Client: An aspartate sits in a loop of my target, a eukaryotic RanBP2-type domain-containing protein, facing an 82-residue minibinder. What surrounds it?

Target sequence: MAKDWICEECEQDNAADEVECVACEAPRPAGSSASRFTGYKIARVVSVEAIPKTKLRAVKVQVDVDGSEELTIVTNARVDDGETRYIVVATVGSIVSIDGEDVEVKKATVGGRKSEGMVCDSPMLGWKGGAAGAAVFLPSTYTVGDEPPATRP

Starting binder: NEIVIDVGGVRTVFEEVKNEEEMDRALYYYLAAQSLLNRPITRLIAYIRYVEDGKIYKLTIDIRKLSDDEYVIDVDFEVEPQ

This is the structural model for those sequences.
């Protein structure tokens, strides 16, 4: 369970669900965000395959540094039009917020392809700005397999 | 502006989108079928009027539960005849 936290910049108390300080907008420190991003991973897009007649894509992503662990995710999100190939995925068992409702990501076969997660948008990550339904992209200086940052870099 | 009708486990939605960005956003949330899995819904049908081309698109999502942890989701997206 996520804990309330004190901003190191201004000492403001912040609720467990805040991803940045309510007083000064400093980001919540990475690694102190226990359970907020449980199961979310920075991932590198390896391949994209369109699924005919569905507007869906089967996307393979690398979820560890060595490339030894890959997931397949079915999404309509465009994941190959960002400045990098680094996205955020919520894996099976993760809790995501969609339209104000928390739901657990389940394994599914979607359009005839296995889907082992969801591609995250800004609302799912609590990031300000960014369009709902659009994949977020991270600089390639981030480490594949890590939890995403609490705020947009 | 959307209209939602729920009858017998089938949800039917009518909405209008202005451009490709709004279409992608609408599809993203309908295709994030996880939000539907906690509901007594086995089919979602969305009729989406796309202002830029004047066409109506029909998205059909059929949801079948295999177990508490696994689902099969069939998706069809097609343009409706005028």
């Amino acid at each position: 369970m996520a804990k309330d936290w004190i901003c190191e910049e201004c000492e403001q108390d912040n609720a467990a669900d805040e991803v940045e300080c309510v007083a000064c907008e400093a980001p919540r420190p990475a690694g102190s965000s226990a359970s907020r991003f449980t199961g979310y991973k920075i991932a590198r897009v390896v391949s994209v395959e369109a699924i005919p007649k569905t507007k869906l894509r089967a996307v393979k992503v690398q979820v560890d540094v060595d490339g030894s662990e890959e997931l397949t995710i079915v999404t309509n999100a465009r994941v190959d039009d960002g400045e990098t190939r680094y996205i955020v995925v919520a894996t099976v068992g993760s809790i995501v917020s969609i339209d104000g409702e928390d739901v657990e990501v389940k394994k599914a076969t979607v359009g005839g392809r296995k889907s082992e997660g969801m591609v995250c948008d800004s609302p799912m990550l609590g990031w300000k700005g960014g369009a709902a339904g659009a994949a977020v992209f991270l600089p390639s200086t981030y480490t594949v397999g890590d939890e995403p940052p609490a705020t947009r870099p | 502006n959307e209209i939602v009708i729920d009858v017998g486990g089938v949800r039917t939605v009518f909405e209008e989108v202005k451009n490709e960005e709004e279409m992608d956003r609408a599809l993203y949330y309908y295709l994030a079928a996880q939000s539907l899995l906690n509901r007594p819904i086995t089919r979602l049908i969305a009729y989406i009027r796309y202002v830029e081309d004047g066409k109506i698109y029909k998205l059909t999502i059929d949801i079948r539960k295999l177990s508490d942890d696994e689902y099969v989701i069939d998706v069809d997206f097609e343009v409706e005849p005028q």

Consultant: Every structure and outcome here is computed, and none is measured. That aspartate, target D121, meets Y28 and Y29 on the binder's first helix. On the same helix, E20 and D24 form salt bridges with target R78. The binder's fifth strand pairs backbone to backbone with target K107, T109 and G111, and further along with K53.

Client: What does D24->H/L27->N/Y71->V do to the binder?

Consultant: Predicted affinity is far lower, and the variant cannot be placed reliably. In the starting binder, D24 pairs with target R78, L27 rests against target K55, and Y71 against target K106. Losing a charge and two packing surfaces together may be too much. The start remains the parent sequence, on which the next step builds.

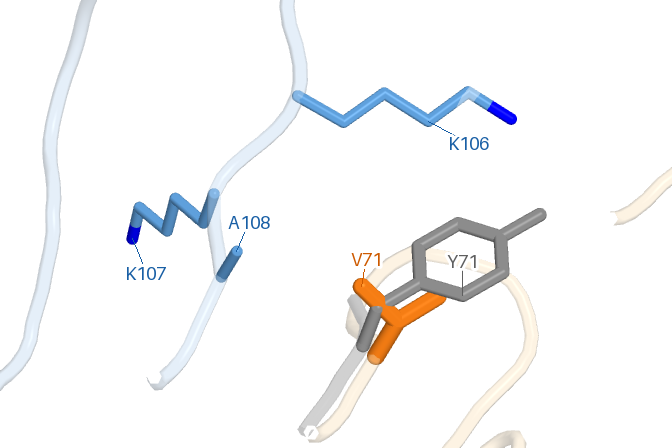
Y71->V beside target K106, K107 and A108, with the old side chain gray, the new one orange and target residues blue. In every panel, a dashed line is a polar contact in that particular model; some don't hold up in repeat predictions, and the text doesn't count them.

Client: And R39->S/Y71->S?

Consultant: The predicted effect is positive, and this becomes the parent sequence. Binder position 39, in a loop, gives up its salt bridge with target E101. Binder S71 no longer lies against target K106 but keeps the backbone hydrogen bonds to K107 and T109. Helix residue Y28 gains one to the backbone of target D121. A small side chain may ease strand pairing, though neither substitution is tested alone.

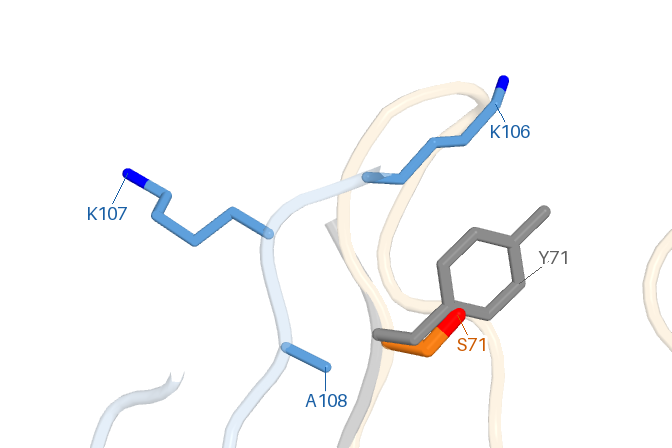
Y71->S beside target K106, K107 and A108.

Client: How about S35->G/I73->S?

Consultant: It is predicted to be very harmful. Binder I73 normally covers target V110 while its backbone pairs with T109 and G111, whereas helix residue S35 only grazes target V103. No dependable complex emerges for the variant. Serine probably removes useful hydrophobic cover, and glycine may loosen the helix.

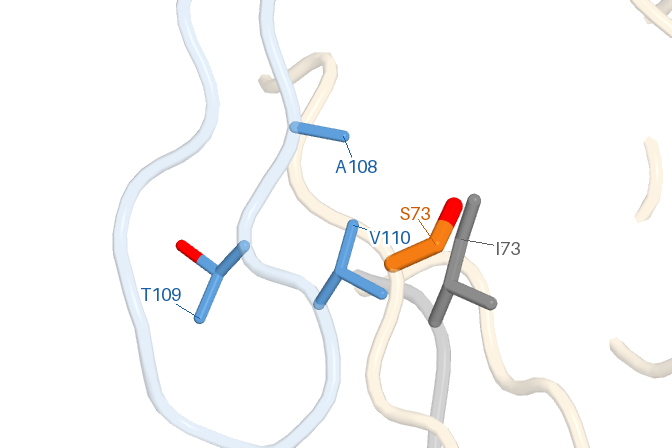
I73->S, overlaid on the parent's pose, with target A108, T109 and V110.

Client: What comes of Q34->P/S71->Y?

Consultant: This is expected to be a weaker binder. Helix residue Q34 trades a hydrogen bond to the backbone of target K106 for proline contacts with target I98, V103 and M118. Binder Y71 regains target K106, while binder E70 leaves target K107. Proline may strain the helix, or the tyrosine may hinder the strand.

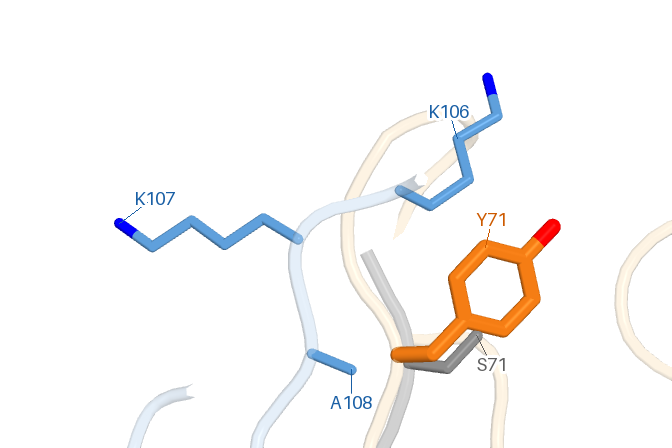
S71->Y near target K106, K107 and A108.

Client: And Q34->A/D76->V?

Consultant: Predicted affinity is higher, so both enter the parent sequence. Binder A34 loses the hydrogen bond to target K106, and strand position 76 only brushes target K53 before and after. The contacts don't explain the gain. Alanine's preference for helices and valine's for strands might steady the binder's fold.

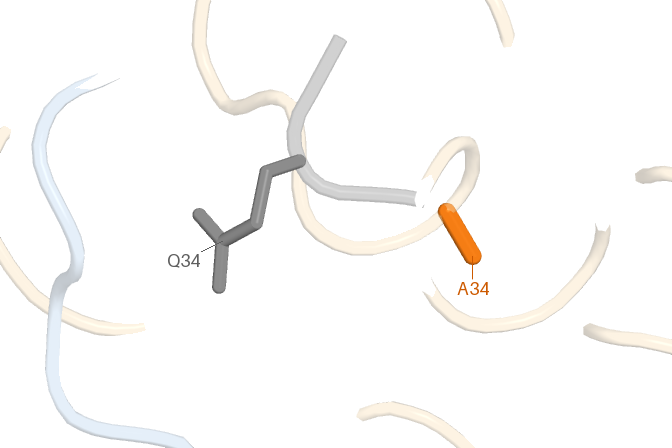
Q34->A, with the old binder overlaid on the new pose and no target residue near enough to draw.

Client: What about L36->R/S71->D/V75->E?

Consultant: The predicted effect is strongly negative, with no reliable binding mode. In the parent, loop residue L36 touches target V103, S71 pairs with target T109, and V75 lies against target T54 and L56. Two of the three new charges replace hydrophobic contacts, where shedding water is likely to be costly.

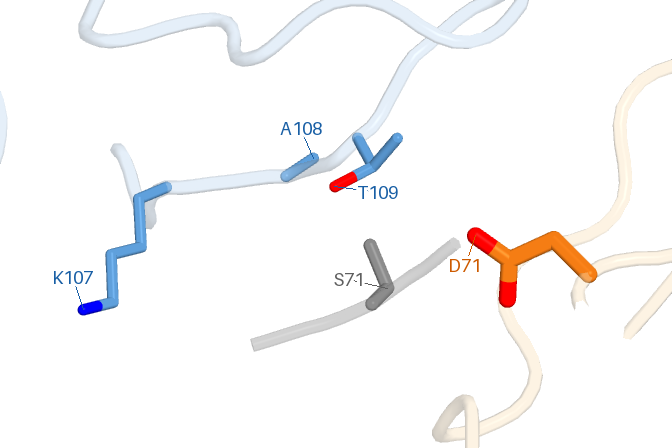
S71->D, overlaid on the parent's pose, with target K107, A108 and T109.

Client: How does L31->A/I73->Y fare?

Consultant: It is expected to be a far weaker binder, and its placement is uncertain. Helix residue L31 sits loosely by target L56, N76 and V110, and binder I73 rests directly on V110. Alanine may leave a hollow there, while tyrosine may be too bulky for the paired strands.

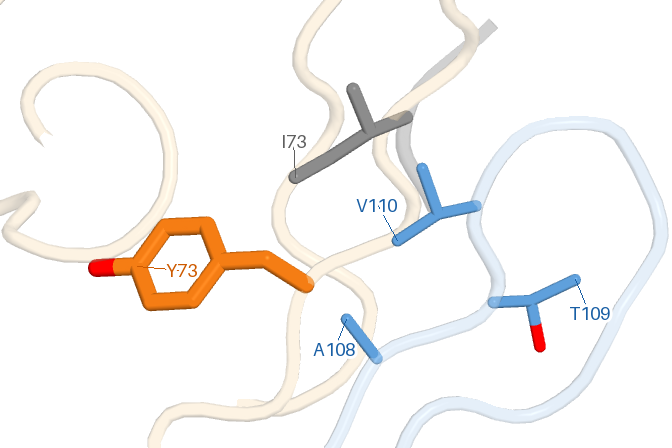
I73->Y, overlaid on the parent's pose, with target A108, T109 and V110.

Client: And Y28->L/A32->V, both on the helix?

Consultant: Predicted affinity is lower. Binder Y28 nestles among target A77, D121 and G133 and hydrogen-bonds to the backbone of V119 and D121. Leucine reaches only target M124, and neighboring Y29 loses its bond to target D121. Binder V32 keeps the contact with target I98 and adds V103, but this and a new salt bridge from binder R25 to target D99 apparently cannot compensate.

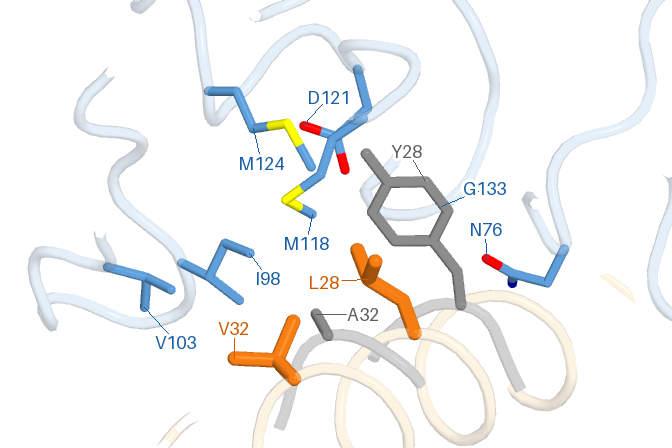
Y28->L/A32->V among target N76, I98, V103, D121, M124 and G133.

Client: What happens with D69->E/F77->D?

Consultant: The step is predicted to be harmful. Loop residue E69 preserves the salt bridge to target K106. Strand residue D77 still touches target T54, but exchanges the ring's packing against K55 for a hydrogen bond to that residue's backbone, and the pairing with target K53 disappears. The missing ring seems the likelier cause.

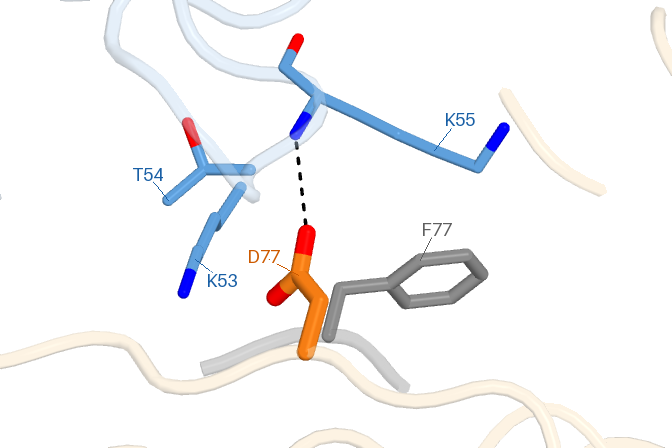
F77->D beside target K53, T54 and K55.

Client: And Y28->H/L37->D/V76->W?

Consultant: The predicted effect is negative. Binder D37 turns a packing contact with target K106 into a salt bridge, and W76 settles against target K53. However, binder H28 touches only target A132 and G133, and binder Y29 loses its bond to target D121. Histidine is probably too short to reproduce tyrosine's hydrogen bonds.

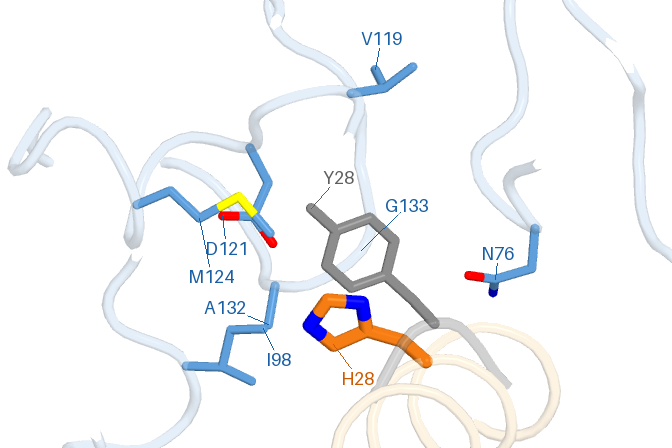
Y28->H among target N76, V119, D121, A132 and G133.

Client: What does E20->D/L27->V do?

Consultant: It is predicted to be harmless, with no clear gain, so the parent sequence stays. Binder V27 touches target K55 and N76 just as leucine does. The shorter D20 no longer reaches target R78, while binder D24 picks up a salt bridge with target K55, which may offset that loss.

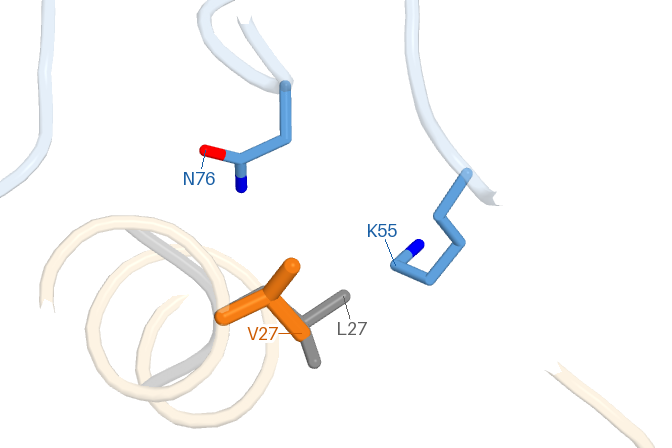
L27->V next to target K55 and N76.

Client: How about Y28->F/A32->G?

Consultant: A weaker binder is expected. Binder F28 retains the ring contacts but has no hydroxyl to bond with the backbone of target V119 and D121. Binder G32 loses target I98, and farther away F77 slips from target K53 and T54. The hydroxyl probably matters, although glycine in the helix could share the blame.

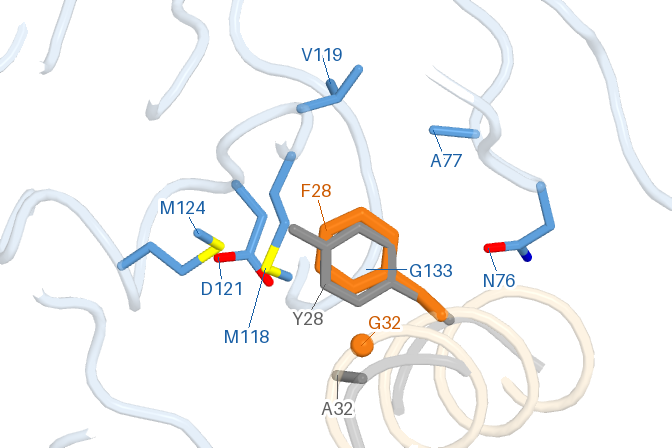
Y28->F/A32->G among target N76, A77, M118, V119 and D121.

Client: And E21->W/S71->M/F77->S?

Consultant: Predicted affinity is much lower. Helix residue W21 makes firmer contact with target A131, and M71 keeps the backbone bond to target T109. Binder S77, though, abandons target K53 and T54 and scarcely reaches K55. The links from binder E20 to target R78 and binder Y29 to target D121 also go. This again suggests a need for the ring at 77, without isolating it.

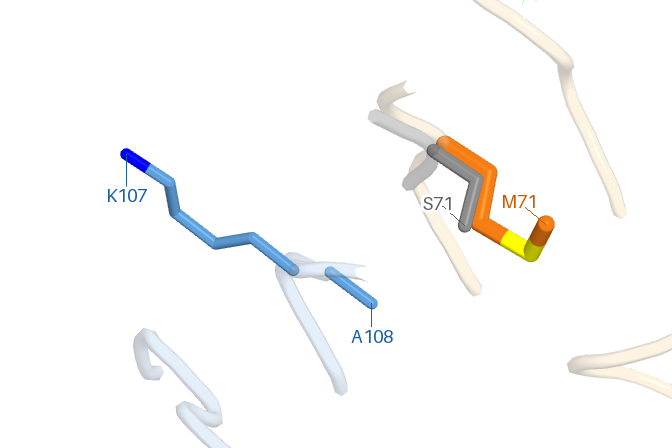
S71->M beside target K107 and A108.

Client: What about L37->M/I73->V?

Consultant: The predicted effect is about neutral, and the parent sequence is unchanged. Binder M37 lies against target K106 as leucine does. Binder V73 keeps both the contact with target V110 and the backbone bonds to T109 and G111, plausibly because valine shares isoleucine's branched, hydrophobic shape.

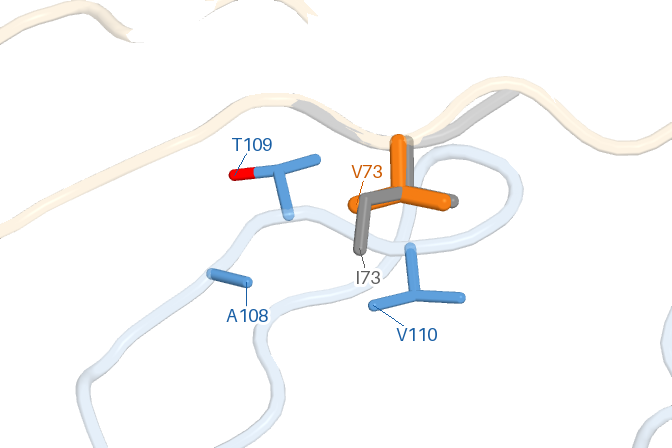
I73->V with target A108, T109 and V110.

Client: And T12->I/S71->F?

Consultant: That is predicted to be very harmful. Position 12, on the binder's second strand, makes no lasting target contact either way. Binder F71 keeps the bond to target T109 and adds packing with K106 and a backbone bond to K107, so the contacts don't account for the drop. Bulk at 71 or an effect on the binder's fold could be responsible.

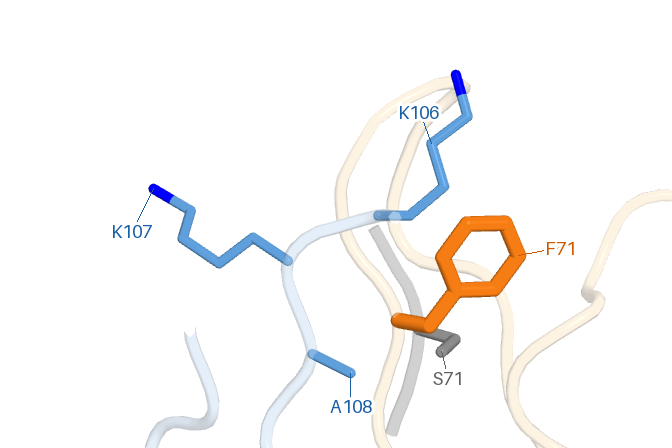
S71->F near target K106, K107 and A108.

Client: What follows from E70->Q/I73->Q?

Consultant: A far weaker binder is expected, with no trustworthy pose. In the parent, strand residues E70 and I73 lie against target K107 and V110 respectively. Glutamine's polar amide probably suits that valine poorly. Serine, tyrosine and glutamine at binder 73 all accompany a lost pose, whereas valine is tolerated.

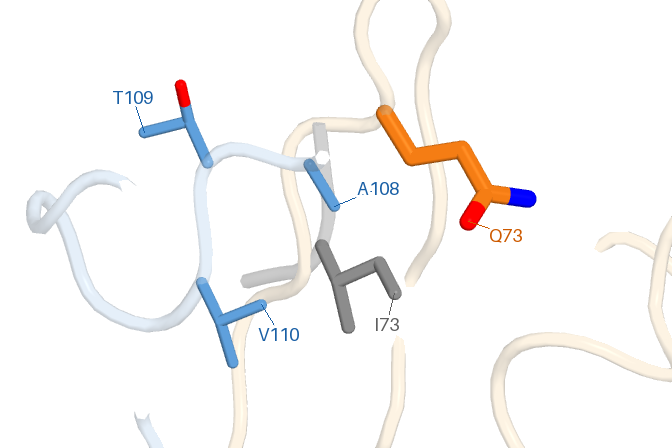
I73->Q, overlaid on the parent's pose, with target A108, T109 and V110.

Client: How does S71->Y/V72->E compare?

Consultant: Its predicted affinity is lower. Binder Y71 adds contacts with target K106 and K107, position 72 only skims target T109 with either side chain, and binder V75 loses target T54. Extra contact from a ring at 71 again brings no net benefit, though glutamate may also weaken the strand.

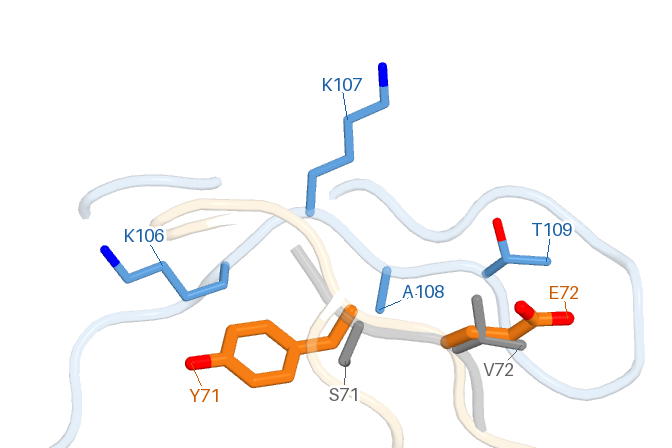
S71->Y/V72->E along target K106, K107, A108 and T109.

Client: And E20->N/R25->N/Y29->F?

Consultant: The predicted effect is sharply negative. Binder N20 loses the salt bridge to target R78, while N25 still touches target A132. Binder F29 cannot hydrogen-bond to target D121 and lies against D99 instead. Since the E20->D step loses the same bridge harmlessly, I suspect the missing hydroxyl, but the three effects aren't separated.

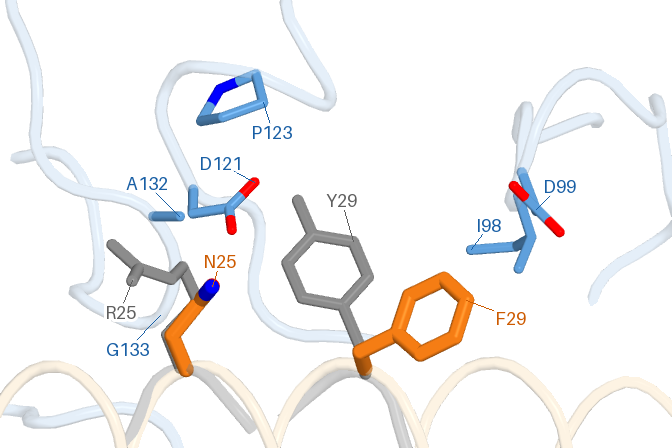
R25->N/Y29->F among target I98, D99, D121, A132 and G133.

Client: What about E15->I/L27->V/F77->W?

Consultant: It is predicted to be helpful, and all three are carried forward. Binder W77 keeps the backbone bond to target K53 and offers a larger ring to T54 and K55. Binder V27 retains target K55 and N76, and binder M23 and D24 now engage that lysine too. Position 15, on the second strand, stays out of steady contact. Closer enclosure of target K55 may explain the gain, though no single substitution can take the credit.

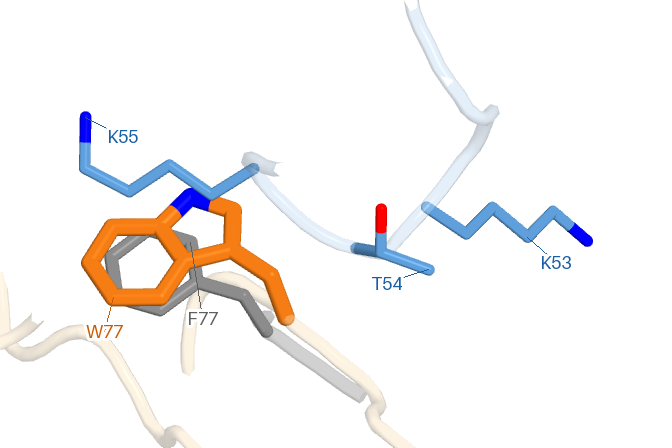
F77->W beside target K53, T54 and K55.

Client: Which design comes out best overall?

Consultant: The one carrying E15->I/L27->V/Q34->A/R39->S/Y71->S/D76->V/F77->W. Its interface is confidently modelled, and its predicted affinity is far higher than the start's.

Its sequence: NEIVIDVGGVRTVFIEVKNEEEMDRAVYYYLAAASLLNSPITRLIAYIRYVEDGKIYKLTIDIRKLSDDESVIDVVWEVEPQ

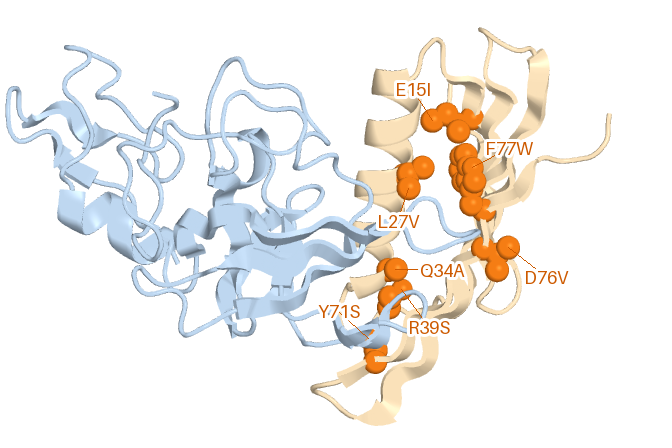
The whole final complex, with the target pale blue, the binder pale orange and side chains that differ from the start as orange spheres.

Client: So what does this target want from a binder?

Consultant: The predictions favor a helix and a strand working together. On the binder's helix, they favor tyrosines at 28 and 29, whose hydroxyls can bond around target V119 and D121. Acidic D24 sits between target K55 and R78, leucine or valine serves at 27, and alanine fits at 32 and 34. In the binder's loops, L36 covers target V103, while a hydrophobic residue at 37 and an acid at 69 meet target K106.

Along the binder's strand, they favor intact backbone pairing, with a small serine at 71, isoleucine or valine at 73 against target V110, valine at 75 against target L56, and a large aromatic at 77 over target T54 and K55.

They disfavor replacing either helix tyrosine, putting glycine or proline in the helix, adding bulk at 71, placing polar or aromatic residues at 73, charging 36 and 75, and removing the ring at 77. Because every step combines substitutions, each of these preferences remains an inference.